# Mutating a minibinder against cytochrome c

The target is cytochrome c from Rhodocyclales.

Target sequence: MRKIAIVIGMLAFASLAQGADAGSPQTNYMLHCSGCHGVDGSGSPGAGIPTMVNTLGHFLRVSGGRDFLVQVPGTSQSALPNGAVAELLNWILGKFSPTEIPPGSSPYSEQEVARLRNQPLDDVPAFRAEIVGRLKGIGIVIE

Starting binder sequence: DWEAVETEKVKRKLKRIYEALRERRGLMGILVVRSKKDGKYYLNMNFAYGPYTEVFESDEGPEDALREAYEEYAKDYLSEEELNQ

Backbone model:
């Protein structure tokens, strides 16, 4: 019986255990995100975790939406290094919401993640509601 | 390469742990997944605040990973009898 704790500091000098599995976005999603969002990205709407499927890419269309995906605690507070977070977000968008990604949008970069992780949100539900409101203002209704 | 473990026994126990920890520890999500690559079971937990993410690994079975999570996080809030109902 074994426990895998996400404690980057404890493994930094040895083998950087995060490096053994941290390079795969799919593995990182399953280990760090699927508890809330499900293996298929469907979330738990009854528990207040909306689906990402055919939805998440819309966030890239409005002010604050792109930043929000980095700043949510599940992303910003993870033990994953900035480059792995960028790859994870790009994978999530391509996996669960490819048709909603606006044409010409760029992938997340390590530098973008580094900048945004330093700007935590005060009230995540309120900020998400603002984004949802902005999407409604352009004719896109999501939960 | 990955699949959720969704037997009724596992789902029922995960639900009981979730209900016990949701308000007490800020547990937002809990799931057992199996990697087809290494055959191991991983229970992951996502919390609204520290520790944020916790993962328990077992190569013996999904209930083994679940028991580890129960012992570390839920034992003080949920009896073994309640877990196994």
């Amino acid at each position: 019986m074994r426990k895998i704790a996400i404690v980057i500091g404890m493994l930094a000098f040895a083998s950087l255990a995060q490096g053994a599995d941290a390079g795969s976005p799919q593995t990182n999603y399953m280990l760090h995100c699927s508890g809330c969002h499900g293996v298929d990205g469907s979330g738990s709407p009854g528990a207040g975790i909306p689906t990402m499927v055919n939805t998440l890419g819309h966030f890239l269309r409005v002010s604050g939406g792109r930043d929000f995906l980095v700043q949510v605690p599940g992303t910003s507070q993870s033990a994953l290094p900035n480059g792995a977070v960028a790859e994870l977000l790009n994978w999530i968008l391509g996996k669960f919401s490819p048709t909603e990604i606006p044409p010409g949008s760029s992938p997340y970069s390590e530098q973008e993640v580094a900048r945004l992780r330093n700007q935590p949100l005060d009230d995540v539900p309120a900020f998400r509601a603002e984004i949802v409101g902005r999407l409604k203002g352009i004719g896109i209704v999501i939960e | 390469d990955w699949e959720a473990v969704e037997t009724e026994k596992v789902k029922r126990k995960l639900k009981r742990i979730y209900e016990a920890l949701r308000e007490r520890r800020g547990l937002m999500g809990i799931l057992v997944v199996r990697s087809k690559k290494d055959g191991k079971y991983y229970l992951n937990m996502n919390f609204a605040y520290g520790p944020y993410t916790e993962v328990f690994e077992s190569d013996e079975g999904p209930e083994d990973a679940l028991r580890e999570a129960y012992e570390e996080y839920a034992k003080d809030y949920l009896s073994e009898e309640e877990l196994n109902q």

Every structure and binding outcome here is a computed prediction, and none comes from an experiment.

1. What happens when the binder takes I30V, L31F and E68G together? The result is a large predicted loss. In the parent sequence, the second strand forms a backbone hydrogen bond from Ile30 to the target's Gly35 and rests Leu31 against the target's Ser34. Glu68, in the binder's second helix, only grazes the target's Met1 and Arg2. The variant cannot be placed reliably on the target. Phenylalanine may be too bulky, or glycine may loosen the helix, but this step cannot separate the causes. None of the mutations is kept.

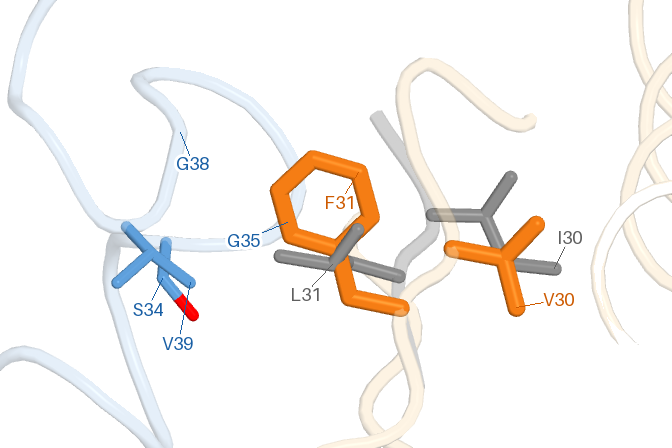
The binder's L31F and I30V beside target residues Ser34, Gly35, Gly38 and Val39, with old side chains in gray, new ones in orange and the target in blue. Throughout, dashed lines are the polar contacts of just the one model drawn; the description keeps to bonds found in a majority of the models.

2. How does the binder respond to G29S? Predicted binding is sharply reduced, and the parent sequence stands. Gly29 lies in the second strand, just brushing the target's Gly35 and Cys36, and with serine there no dependable complex emerges. Glycine allows close approaches and backbone angles that other residues resist, so even a small side chain may crowd this spot or distort the strand.

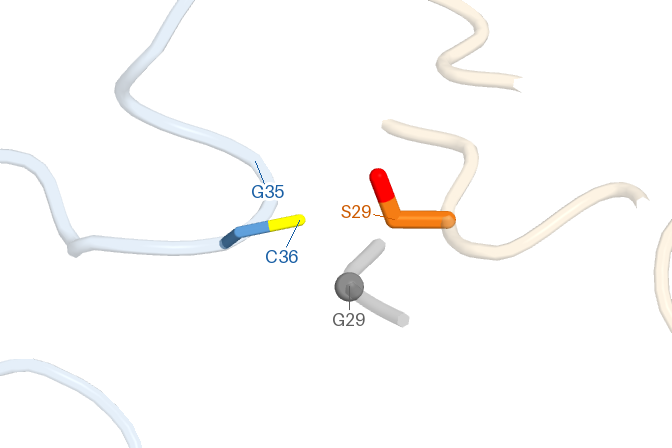
G29S on the binder, with the target's Gly35 and Cys36.

3. What does I30V do on its own? Predicted binding is essentially unchanged. Val30 makes the same backbone hydrogen bond to the target's Gly35 as Ile30, as one might expect when both residues are branched and well suited to a strand. A salt bridge also appears between the binder's Lys37 and the target's Asp21, without a net benefit. Ile30 stays, and the loss in step 1 now seems more likely to involve L31F or E68G.

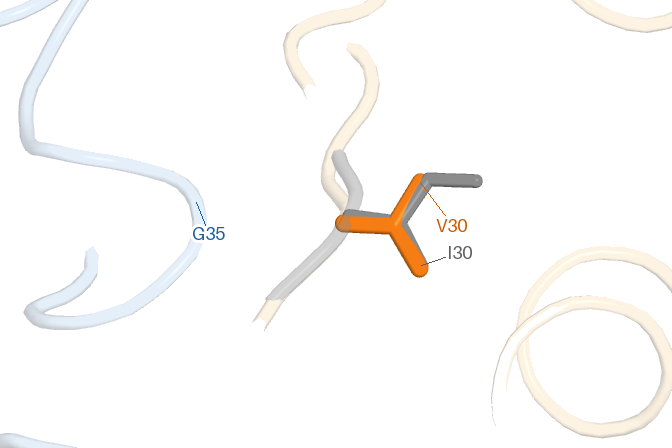
I30V on the binder, next to the target's Gly35.

4. What comes of V55I, in the binder's fourth strand? This variant is a better predicted binder. Val55 touches the target's Ile4 and Leu31 and forms a backbone hydrogen bond with Ile4. Ile55 gives up the Ile4 contacts, keeps Leu31 and reaches His32. The extra carbon probably fits better against this stretch of target helix, enough to outweigh the lost hydrogen bond. V55I joins the parent sequence.

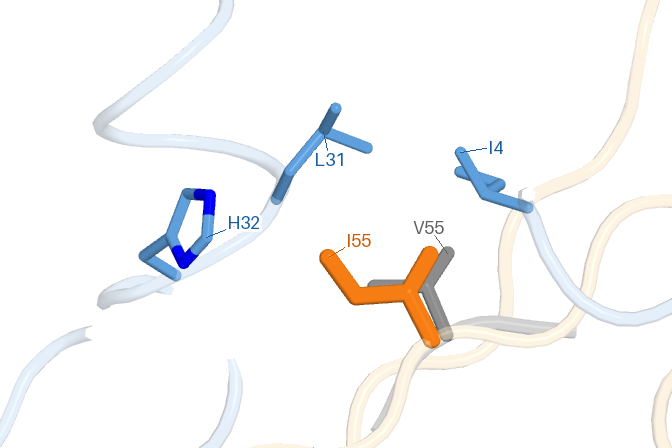
V55I on the binder, with target residues Ile4, Leu31 and His32.

5. How does W2Y, an exchange of aromatic residues in the first strand, fare? It brings a large predicted loss and is discarded. The binder's Trp2 lies across the target's Gln26, Thr27, Met30 and Leu31, while the tyrosine variant has no trustworthy placement. Tryptophan's fused rings offer a broad face to the helix. Tyrosine is smaller and ends in a polar hydroxyl, so it probably cannot cover the same surface.

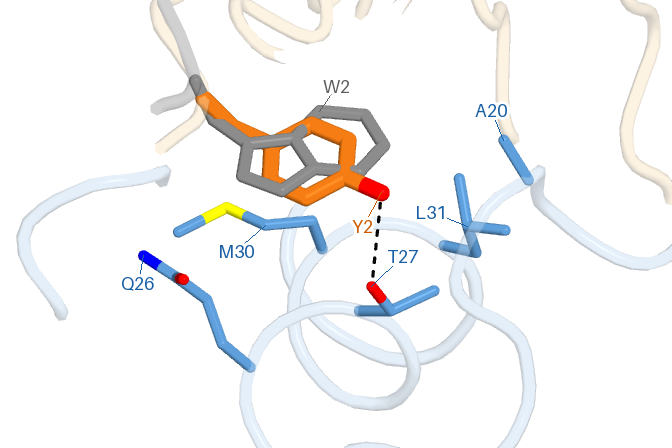
W2Y on the binder, with target residues Ala20, Gln26, Thr27, Met30 and Leu31.

6. What follows from L31G in the binder's second strand? Predicted binding is reduced. The leucine sits against the target's Ser34, whereas glycine loses that contact and only skims Gly35. The binder's Ala4 picks up a contact with the target's Val39, but this does not make up the difference. Removing the side chain likely leaves a gap and makes the strand more flexible, so the parent sequence retains its leucine.

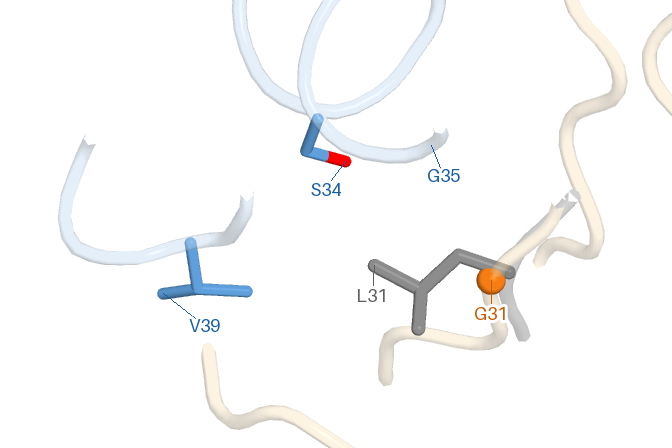
L31G on the binder, near the target's Ser34, Gly35 and Val39.

7. What is the effect of E68D, in the binder's second helix? Predicted binding stays about the same. Glu68 has no consistent contact with the target in the current parent sequence, and Asp68 comes only fleetingly against the target's Arg2. The mutation preserves the negative charge and shortens a side chain at the margin of the interface, which plausibly explains the lack of effect. It is not carried forward.

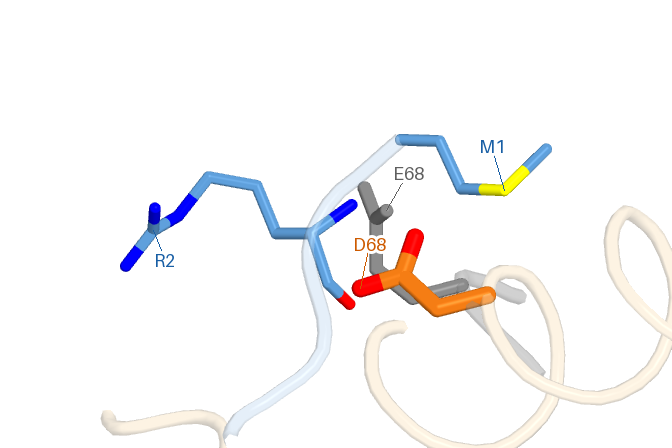
E68D on the binder, with the target's Met1 and Arg2.

8. How do V33I, R67Q and Y73F perform as a set? They make a far poorer predicted binder, and all are dropped. Val33, in the binder's second strand, lightly touches the target's Met30, Ser34 and Val39, while Arg67 and Tyr73 in the second helix make no lasting contact with the target. The variant settles into no clear binding position. Isoleucine might crowd the interface, or the helix mutations might disturb the binder's fold, but the contacts do not single out a cause.

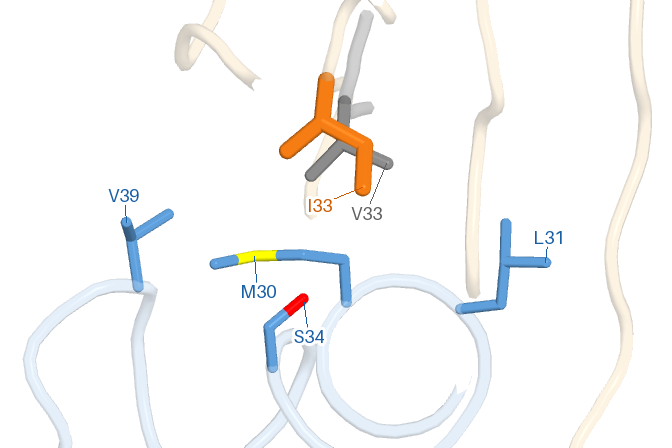
V33I on the binder, with target residues Met30, Leu31, Ser34 and Val39.

9. What about Y42M, in the third strand? The predicted loss is large, so Tyr42 remains. In the parent sequence this tyrosine leans on the target's Leu31, and with methionine the complex is too uncertain to describe. Methionine is hydrophobic, but it is narrow and flexible. The result suggests that the flat, rigid ring matters, either as a surface for the target's leucine or as support for the binder's sheet.

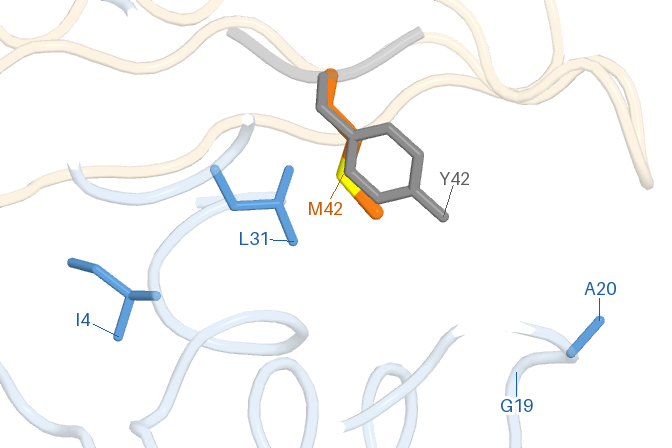
Y42M on the binder, with target residues Ile4, Gly19, Ala20 and Leu31.

10. Where does the combination of D1Y, E3N and I55V lead? Predicted binding is greatly reduced. The binder's Tyr1 grazes the target's Gln26 just as Asp1 does, and Asn3 loses the faint contact that Glu3 has with the target's Val39. Val55 still meets the target's Leu31 but no longer His32, and the binder's Met28 comes away from the target's Cys36. Undoing step 4 probably accounts for part of the loss, and removing the negative charges on either side of Trp2 may add to it. The parent sequence is left as it was.

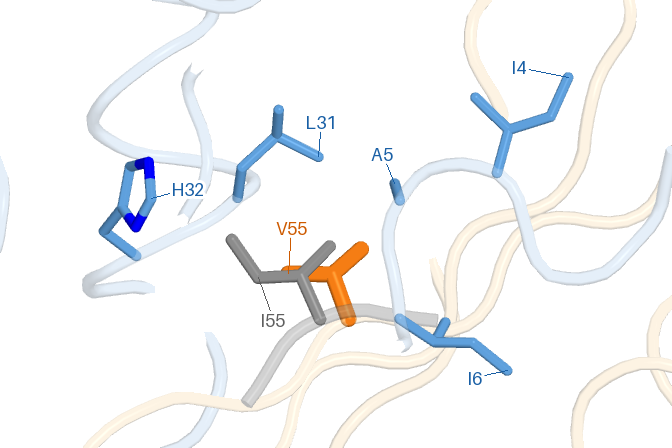
I55V on the binder, with target residues Ile4, Ala5, Ile6, Leu31 and His32.

11. What does T53L do in the fourth strand? It yields a predicted gain. The binder's Thr53 makes only glancing contact with the target's Leu31 and His32, whereas Leu53 settles against His32. Histidine is polar, but the face of its ring can accept a hydrophobic neighbor, and the longer leucine probably covers it better than threonine can. T53L is added to the parent sequence alongside V55I.

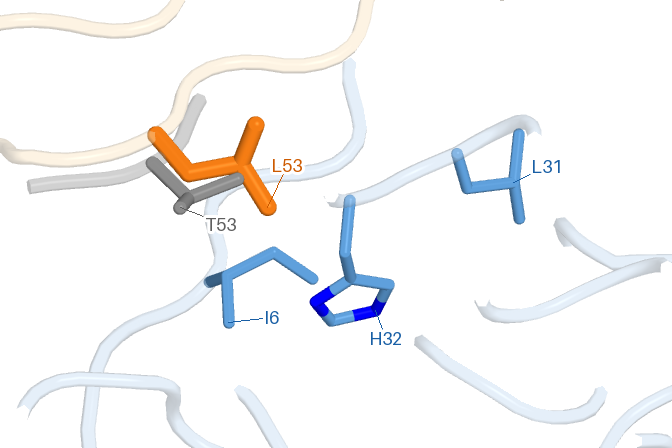
T53L on the binder, with target residues Ile6, Leu31 and His32.

12. What happens with N44M, in the third strand? Predicted binding is more or less unchanged. The binder's Asn44 hydrogen bonds to the target's Ser34 and to the backbone of Met30 and Gly35, and it also touches Leu31. Met44 keeps only the Leu31 contact. Burying a polar group costs it its bonds to water, so asparagine's hydrogen bonds may be worth little more than methionine's nonpolar contact. The mutation is not adopted at this step.

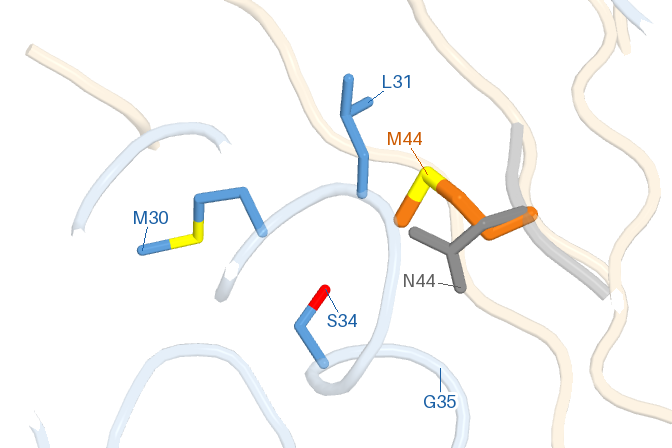
N44M on the binder, with target residues Met30, Leu31, Ser34 and Gly35.

13. And what if N44M comes together with D38E and S58G? Predicted binding is improved, and all three enter the parent sequence. Met44 again trades asparagine's hydrogen bonds for contact with the target's Leu31 alone. In a binder loop, Asp38 just reaches the target's Gly19, while Glu38 has no regular partner on the target. Neither Ser58 nor Gly58, in the fourth strand, engages the target consistently. Since N44M alone is neutral, the gain seems to need at least one of the other mutations, but the contacts do not explain it.

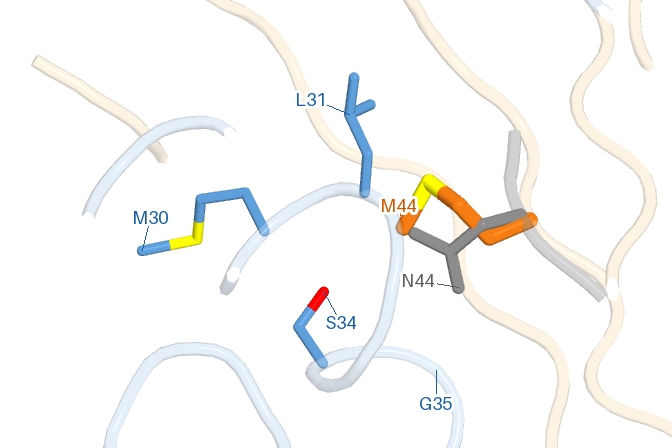
The binder's N44M in this variant, with target residues Met30, Leu31, Ser34 and Gly35.

14. How does the binder handle W2Y, E54A and I55A at once? It becomes a much poorer predicted binder, and the mutations are set aside. In the parent sequence, Trp2 spans the target's Gln26, Thr27, Met30 and Leu31, Ile55 also meets Leu31, and Glu54 has no stable target contact. No convincing complex is found for the variant. W2Y alone causes a large predicted loss in step 5 and could be enough here. Alanine at position 55 may strip away more hydrophobic surface, though its share is unknown.

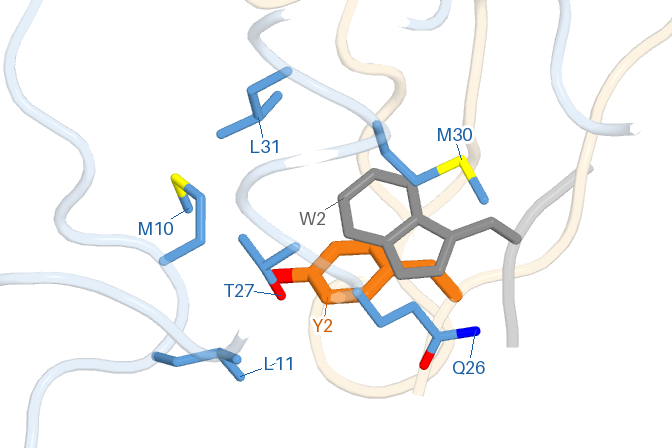
W2Y, with the variant overlaid on the parent sequence's pose, beside target residues Gln26, Thr27, Met30 and Leu31.

15. What does Y42V make of the third strand? Predicted binding is reduced by a wide margin, and the tyrosine stays. The binder's Tyr42 still lies against the target's Leu31 in the parent sequence, but the valine variant has no well-defined position on the target. Valine favors strands, yet it is much shorter than tyrosine. Together with Y42M, this suggests that hydrophobicity is not enough here and that tyrosine's size or shape matters.

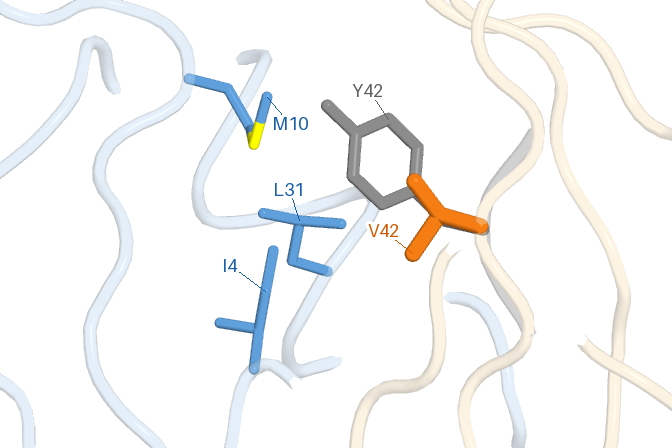
Y42V, with the variant overlaid on the parent sequence's pose, beside target residues Ile4, Met10 and Leu31.

16. What results from A4N, M28Q and E68P? The combination gives a large predicted loss and is not kept. The binder's Ala4 is in light contact with the target's Val39, Met28 rests against the target's Cys36, and Glu68 has no persistent target contact. The variant's placement is unreliable. Asparagine and glutamine bring polar amides to nonpolar contacts, and proline tends to break a helix. Any of these could be responsible.

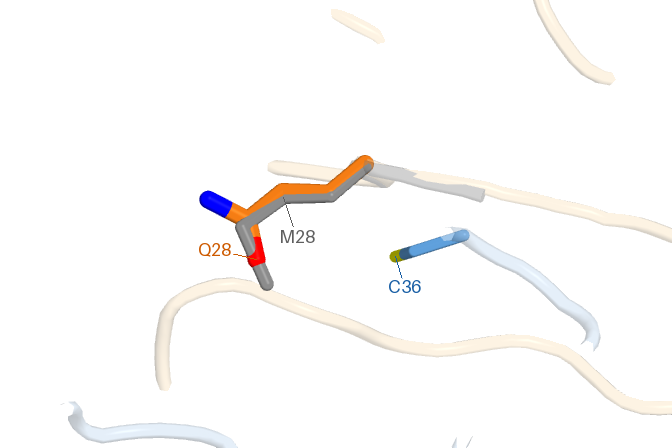
M28Q, with the variant overlaid on the parent sequence's pose, beside the target's Cys36.

The best design is the one from step 13, carrying D38E, N44M, T53L, V55I and S58G. It is a far better predicted binder than the starting sequence, and its interface is modelled with confidence.

Final binder sequence: DWEAVETEKVKRKLKRIYEALRERRGLMGILVVRSKKEGKYYLMMNFAYGPYLEIFEGDEGPEDALREAYEEYAKDYLSEEELNQ

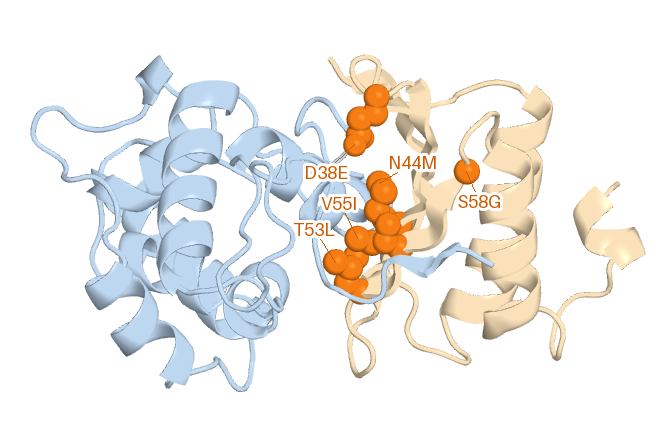
The whole final complex, with the target in pale blue, the binder in pale orange and the side chains that differ from the start as orange spheres.

For this target, the predictions favor a binder whose strands cover the helical surface from Gln26 to Cys36, especially around the target's Leu31. On the binder, that means a broad tryptophan at position 2, a tyrosine at 42 and isoleucine rather than valine at 55, all touching that leucine. Leucine is favored over threonine at binder position 53, against the target's His32. Position 44 accepts either hydrogen-bonding asparagine or nonpolar methionine.

Along the binder's second strand, the predictions favor glycine at 29, leucine at 31 against the target's Ser34, and isoleucine or valine at 30, where the backbone bonds to the target's Gly35. Met28 meets the target's Cys36, but is never mutated alone. The binder's Asn46 bonds to the backbone of the target's His32 and touches Cys36, and its Tyr52 contacts the target's Gln77, though neither is tested.

The predictions argue against shrinking the binder's aromatic residues at 2 and 42, adding a side chain at 29 or removing the one at 31. The gains that can be traced to a single mutation both come from slightly larger hydrophobic side chains on the fourth strand, facing the target's Leu31 and His32.